User: The target is a Sel1 repeat-containing protein from Flavobacteriales, possibly just one domain, and the binder is an antibody Fv.

Target: MINKNYWLLFLVLFCSCKNNKKNIKTNNDTVKAQSQSNILDSAKTITNSPSTSDYKLLSKKALNGNEDAYDELFYIFMDSNKMERTDSLMIYAKVMAEKFNYKKAYLDYFKALCEKYDIEANYPYYNIVDISKMPEDSKKAATKWLNKMLEKKIITKEQFDSIKK

Starting binder: VH: QVQLKQSGPGLVQPSQSLSITCTVSGFSLTEYAVHWVRQSPGKGLEWLGVISSAGSTKYNTPFTSRLSINKDNSKSQVFFKMNSLQSNDTAIYYCARSLLAGASYLDYWGQGTLVTVSA VL: DILLTQSPVILSVSPGERVSFSCRASQSVKQRLHWYQQRTNGSPRLLIKYADKLMDGIPSRFSGSGSGTDFTLSINSVESEDIADYYCQQGSGSSFTFGAGTKLELK

In silico complex, binder last:
Amino acid sequence: MINKNYWLLFLVLFCSCKNNKKNIKTNNDTVKAQSQSNILDSAKTITNSPSTSDYKLLSKKALNGNEDAYDELFYIFMDSNKMERTDSLMIYAKVMAEKFNYKKAYLDYFKALCEKYDIEANYPYYNIVDISKMPEDSKKAATKWLNKMLEKKIITKEQFDSIKK
Amino acid sequence: QVQLKQSGPGLVQPSQSLSITCTVSGFSLTEYAVHWVRQSPGKGLEWLGVISSAGSTKYNTPFTSRLSINKDNSKSQVFFKMNSLQSNDTAIYYCARSLLAGASYLDYWGQGTLVTVSA
Amino acid sequence: DILLTQSPVILSVSPGERVSFSCRASQSVKQRLHWYQQRTNGSPRLLIKYADKLMDGIPSRFSGSGSGTDFTLSINSVESEDIADYYCQQGSGSSFTFGAGTKLELK
Repeated sequence: MINKNYWLLFLVLFCSCKNNKKNIKTNNDTVKAQSQSNILDSAKTITNSPSTSDYKLLSKKALNGNEDAYDELFYIFMDSNKMERTDSLMIYAKVMAEKFNYKKAYLDYFKALCEKYDIEANYPYYNIVDISKMPEDSKKAATKWLNKMLEKKIITKEQFDSIKK
Repeated sequence: QVQLKQSGPGLVQPSQSLSITCTVSGFSLTEYAVHWVRQSPGKGLEWLGVISSAGSTKYNTPFTSRLSINKDNSKSQVFFKMNSLQSNDTAIYYCARSLLAGASYLDYWGQGTLVTVSA
Repeated sequence: DILLTQSPVILSVSPGERVSFSCRASQSVKQRLHWYQQRTNGSPRLLIKYADKLMDGIPSRFSGSGSGTDFTLSINSVESEDIADYYCQQGSGSSFTFGAGTKLELK
């Protein structure tokens, strides 16, 4: 139960931008995050959640372009709450996509952005996606991201056109 | 290049101890976990335990009373010790690497150490 | 512990044929199912992680699919170098388990 609240706190700050107003938009439900508690030696790693030290290691590696570390974080976040599946994942996916050209991360970012606004996105069924419901600023950002995916041939023109904007 | 090299094969008398050293290169033991897995005709591939990057250990339940895993980060070595061997402990023993101690896959494996426990 | 049941025990095929290996978990492992190849006298080699992610250096004729409890490894055109045993593996917090393996042989 308690194991995930500590993760959020530890991640927050390396927007590396420790001095540029890293205006972190915290969700009020972070308090109920998962548990940490390592009561004894290794006994509690029996939970399906990674330890704090494992998480810090994965975070560092993913932000430096390690695809295996990113994939581990992806599956950890997918097993967690909505904020981790969306806002937290998007931080890593954006870096992996834009800085390191990881194709999977482009798709992961867009799907997470859709979930953030309760829009169904289920690859490869692009025709069910309707971003017209997003707030205008978010819709502009999503459209810009979709154009990047089209330009990099991560999605086809047909797929791009099928998404309702 | 990621490599895990294990100390050579062994013949062990019943009730004696087995020791295997896994020497790693191409990665740091402070960044990766090392698992031990054995393979036998009767039980196939069987996970024995792990030492995490931070040095914490976890052992598969049947082995908790007789298995010890330690490491020396500066020498890039992981030490496997198992006590009270019997004939059904005859197997090939592997060390293998993962990013995480739990919920993970084993991306690089040692060459294996054949251990024969005499009848 | 989560039991992984692999079938069949042996696959006999001709070169160039498509082959599929089955792995069934006793409870859901979501997508945390991994596949290994082991050639005679060799160590296991990771082929696929998380059900469907092909590892670097593994030929594209290998693919994986499935989630939950039913998983498949496929080779779309078997080559002689593919003769090996194939194992599935899951890792949930308390322990790792492996299937008993499927042996691939050529006719």

Where is the site?

Advisor: It is mostly helical, with acidic D54, D68, D71, E72 and D79 alongside L57, L58, K61 and Y75. Binder residues are labelled HC (heavy chain) or LC (light chain), and the others are the target's; numbering runs sequentially along each chain. All structures and outcomes here are computed, so real binding may differ.

User: What happens to affinity with LC G93S, in CDR-L3?

Advisor: Predicted affinity holds steady. The binder shifts but keeps its hydrogen bond to target N48, which uses the backbone and needs no side chain.

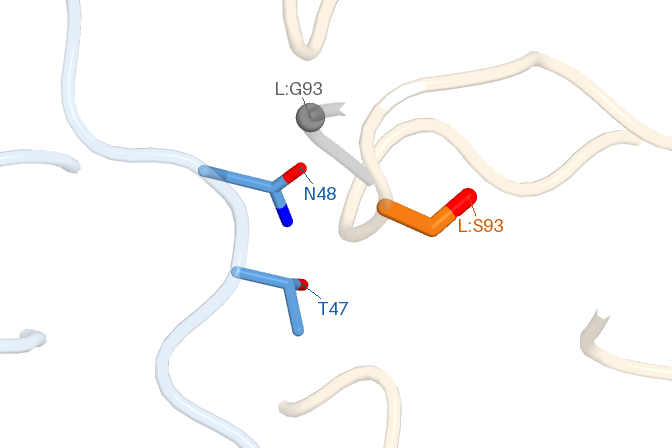
LC G93S near target T47 and N48, with the old side chain gray, the new one orange and target residues blue. Here and below, any dashes link polar atoms that lie close in one sampled model; a bond that most other predictions lack is treated as absent in the text.

User: Which direction does binding move with HC K58N, in CDR-H2?

Advisor: Predicted binding stays flat. Lysine only grazes target A43 and I46, so little seems lost when asparagine finds no lasting partner.

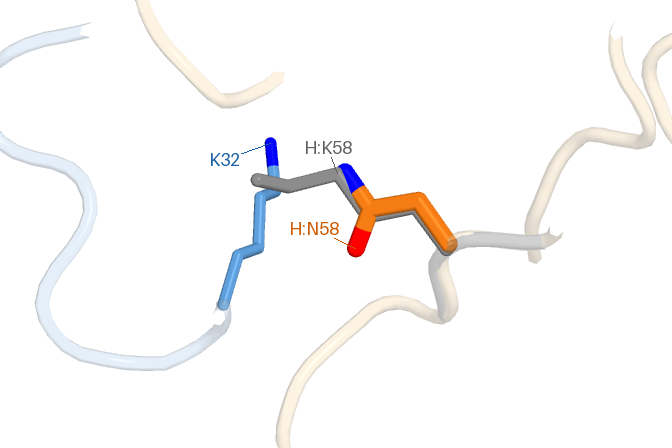
HC K58N, with target K32.

User: Could LC Y50L, in CDR-L2, give a tighter hold?

Advisor: No, a looser hold is predicted. Tyrosine lies against target E72 and Y75 and hydrogen-bonds to E72, while leucine keeps only Y75. The binder also moves, and LC R32 trades its bonds with Y75 and D79 for a salt bridge to E72.

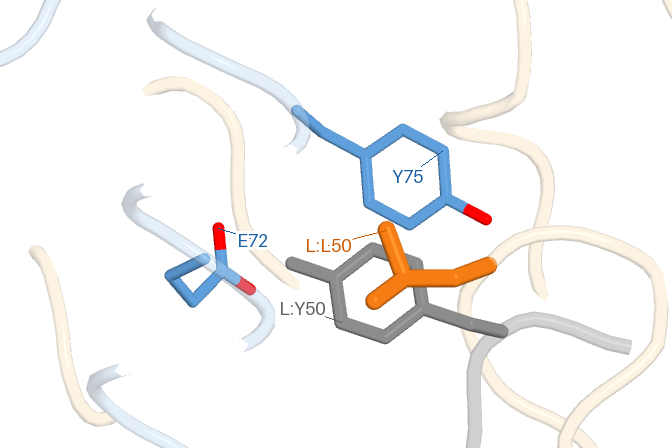
LC Y50L, with target E72 and Y75.

User: Suppose LC G93N were present. Would the binder be poorer?

Advisor: No, it is predicted to be about as good. Asparagine loses the backbone bond to target N48 and only skims I46 through N48, so that bond looks dispensable.

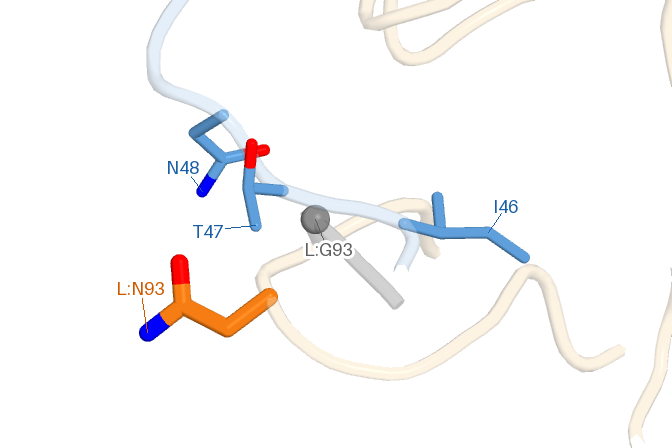
LC G93N, with target I46, T47 and N48.

User: Would LC G93H hurt how it sticks?

Advisor: No real effect is expected. The binder shifts, and a histidine hydrogen bond to the backbone of target S49 replaces the N48 bond. The starting binder remains the best design so far.

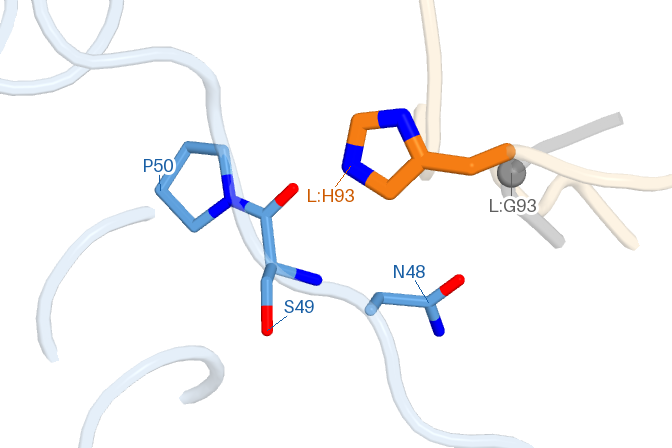
LC G93H, with target N48, S49 and P50.

User: Does HC L100A, in CDR-H3, weaken binding?

Advisor: No, modelled binding looks unaffected. Alanine keeps leucine's contacts with target D54 and L58 and adds L57. The binder resettles, gaining backbone hydrogen bonds to D54 and K61 but losing HC E31's salt bridge to K61, and these changes may cancel.

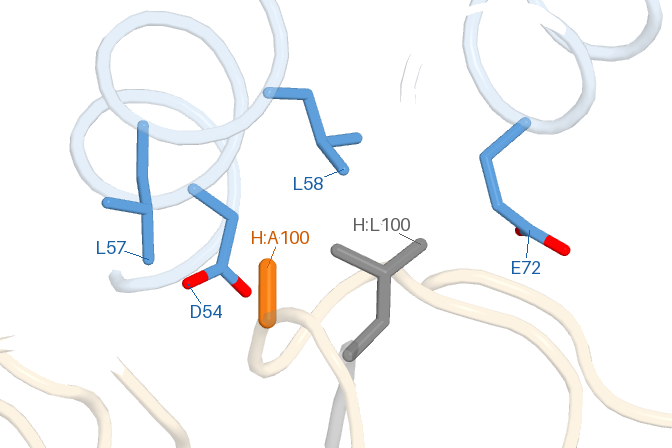
HC L100A, with target D54, L57, L58 and E72.

User: What happens to affinity with HC L100V?

Advisor: Predicted affinity rises, making this candidate the best design so far. Valine also adds target L57 to D54 and L58, and the E31 salt bridge again goes. The backbones of HC A101 and G102 both bond to D54. Valine may be small enough to let the loop approach, yet fill the space better than alanine.

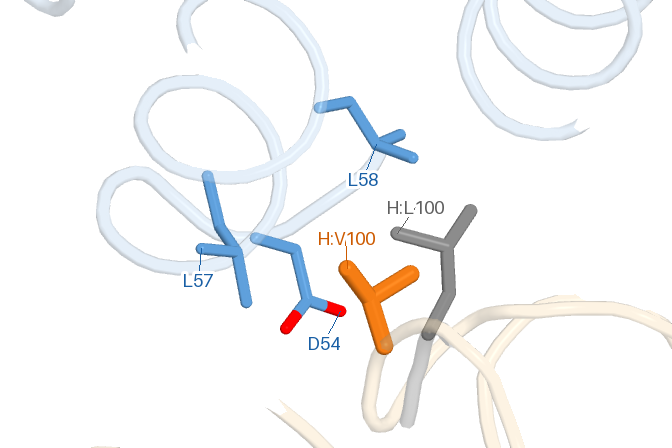
HC L100V, with target D54, L57 and L58.

User: Which direction does binding move with LC R32Y, in CDR-L1?

Advisor: Nowhere, in the prediction. Tyrosine keeps arginine's contact with target Y75 and the hydrogen bond to its backbone. At D79, packing and a hydrogen bond replace the salt bridge, so the charge seems optional.

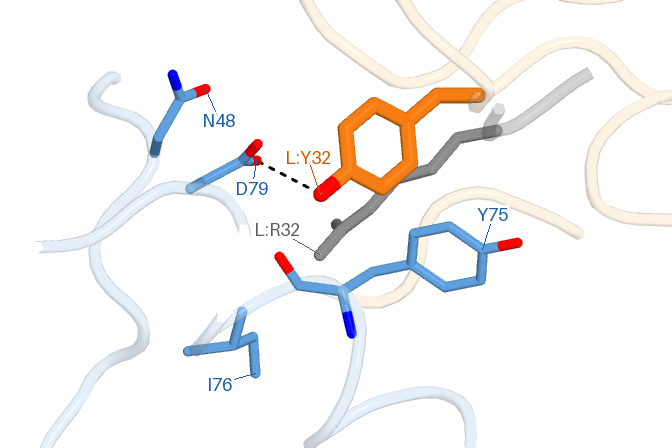
LC R32Y, with target Y75, I76 and D79.

User: Could LC K53M in CDR-L2, together with LC S92Y in CDR-L3, tighten the hold?

Advisor: Yes, a tighter hold is predicted, and both mutations join the best design so far. Methionine gives up lysine's salt bridge to target D71 and hydrogen bond to Y102, and rests against K104, while LC K49 gains a bridge to D71. Tyrosine meets T47, where serine only brushed N48. Removing a positive charge near K104 may help, but this candidate cannot separate the two mutations.

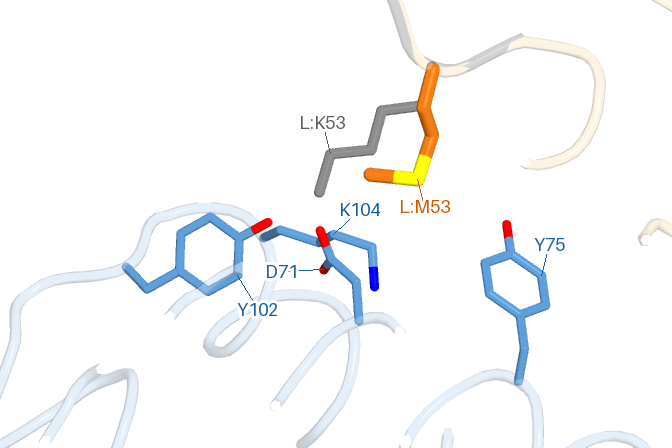
LC K53M, with target D71, Y75, Y102 and K104.

User: Suppose LC Y92F were present. Would the binder be poorer?

Advisor: No, about as good, by prediction. Contact with target T47 fades to a light touch, so neither that packing nor the hydroxyl seems important.

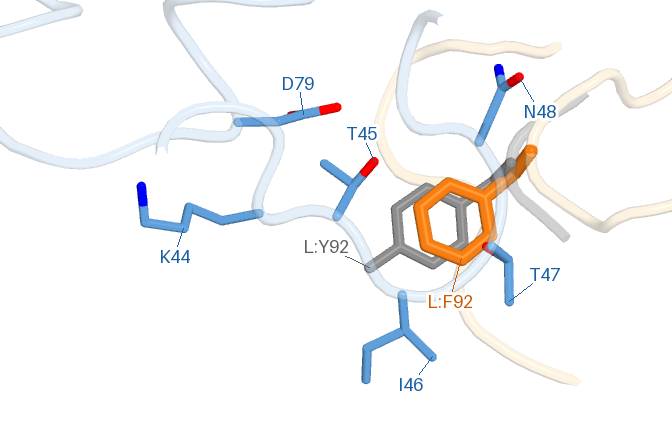
LC Y92F, with target T47, N48 and nearby residues.

User: Would LC Y50L hurt on this background?

Advisor: Yes, it is predicted to hurt badly. Leucine touches target D71 and Y75 but loses both the packing and the hydrogen bond at E72. LC R32 again bridges to E72, apparently a poor substitute for a ring spanning E72 and Y75.

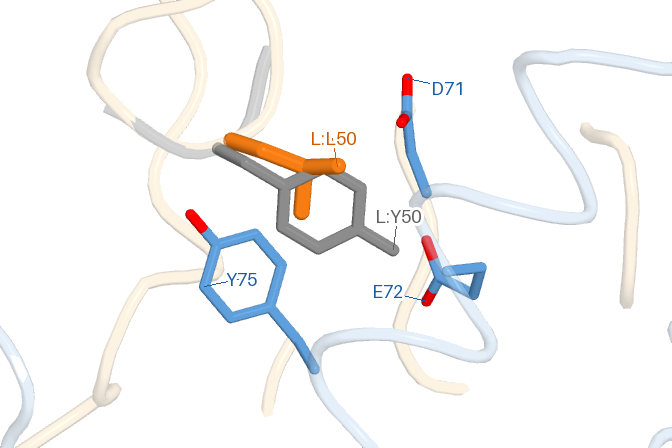
LC Y50L, with target D71, E72 and Y75.

User: Does HC E31V, in CDR-H1, weaken binding?

Advisor: Yes, in the model it does. Both residues only graze target L57 and K61, so the contacts don't explain it. Glutamate's charge might attract K61 from a distance.

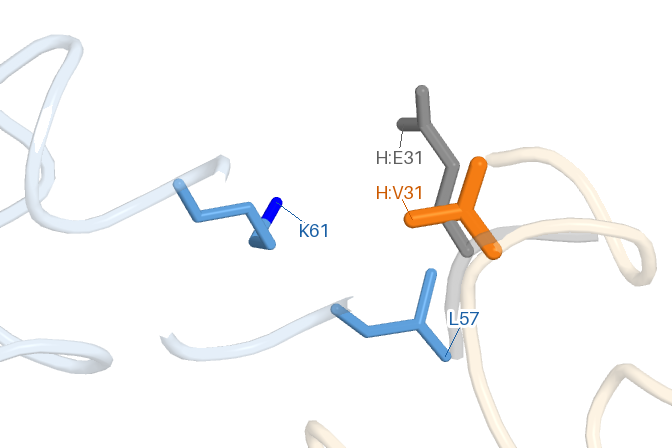
HC E31V, with target L57 and K61.

User: What happens to affinity with HC A103S, in CDR-H3?

Advisor: Predicted affinity rises, and this becomes the best design so far. Alanine hardly reaches target E72, whereas serine's hydroxyl hydrogen-bonds to it, a natural match for a carboxylate. LC Y50 loses its own bond to E72, which suggests its ring matters more than its hydroxyl.

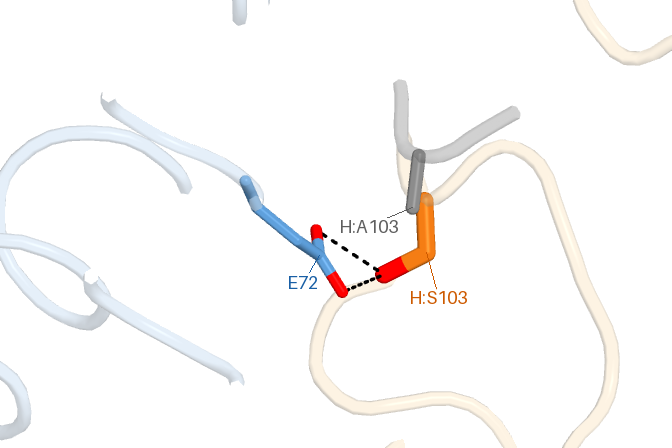
HC A103S, with target E72.

User: Which direction does binding move with LC Y92S?

Advisor: It is expected to stay flat. Tyrosine now only brushes target N48 and D79, and serine skims I46. This reversion suggests K53M supplied the earlier paired gain. The best design so far keeps Y92.

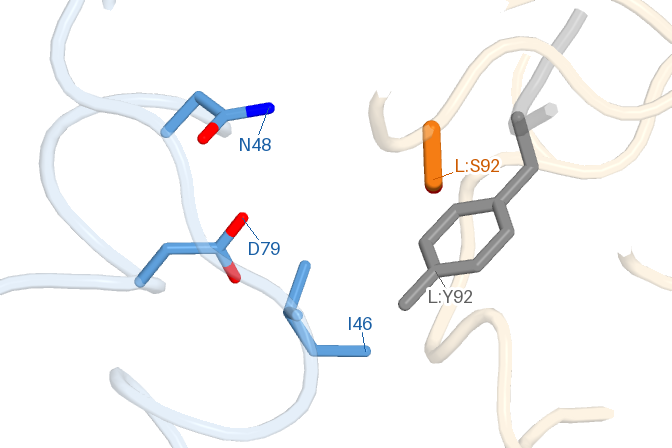
LC Y92S, with target I46, N48 and D79.

User: Could HC L99S, in CDR-H3, tighten the hold?

Advisor: No, the modelled hold loosens. Leucine nestles among target L58, K61, D68, A69 and E72. Serine loses that packing and the binder shifts; new hydrogen bonds to K61 apparently cannot replace the nonpolar bulk.

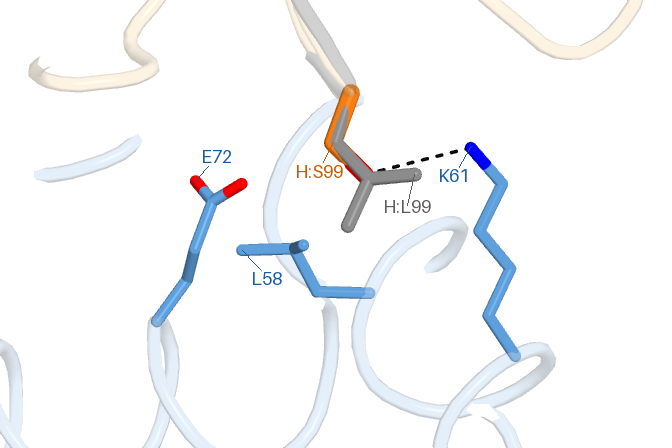
HC L99S, with target L58, K61 and E72.

User: Suppose HC Y32Q, in CDR-H1, were present. Would the binder be poorer?

Advisor: No, it is predicted to be about as good. Tyrosine only skirts target K61 and N66, and glutamine still grazes K61, so the ring seems to add little.

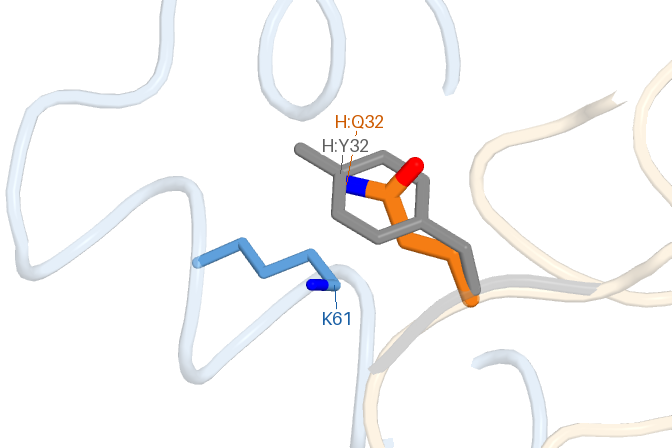
HC Y32Q, with target K61.

User: Which design is best overall?

Advisor: The one carrying HC L100V, HC A103S, LC K53M and LC S92Y. It is predicted to bind far better than the start, with a confidently modelled interface.

Final binder: VH: QVQLKQSGPGLVQPSQSLSITCTVSGFSLTEYAVHWVRQSPGKGLEWLGVISSAGSTKYNTPFTSRLSINKDNSKSQVFFKMNSLQSNDTAIYYCARSLVAGSSYLDYWGQGTLVTVSA VL: DILLTQSPVILSVSPGERVSFSCRASQSVKQRLHWYQQRTNGSPRLLIKYADMLMDGIPSRFSGSGSGTDFTLSINSVESEDIADYYCQQGYGSSFTFGAGTKLELK

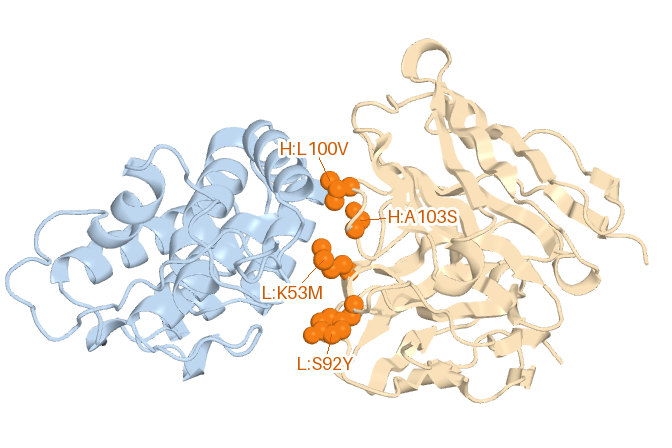
The final complex, with the target pale blue, the binder pale orange and side chains that differ from the start as orange spheres.

User: What does this target want from a binder?

Advisor: The predictions favor close packing on its helices, with polar partners for its acids. In CDR-H3, that means leucine at HC 99, compact valine at HC 100 against target D54, L57 and L58, and serine at HC 103 for E72.

On the light chain, they favor tyrosine at LC 50 across target E72 and Y75, and probably methionine at LC 53 beside D71 and K104. LC 32 can be arginine or tyrosine, either of which bonds to Y75 and D79. Framework LC K49 pairs with D68 and D71, though no candidate tests it.

HC 32, HC 58, LC 92 and LC 93 tolerate the substitutions tried. The predictions argue against serine at HC 99, valine at HC 31 and, most strongly, leucine at LC 50.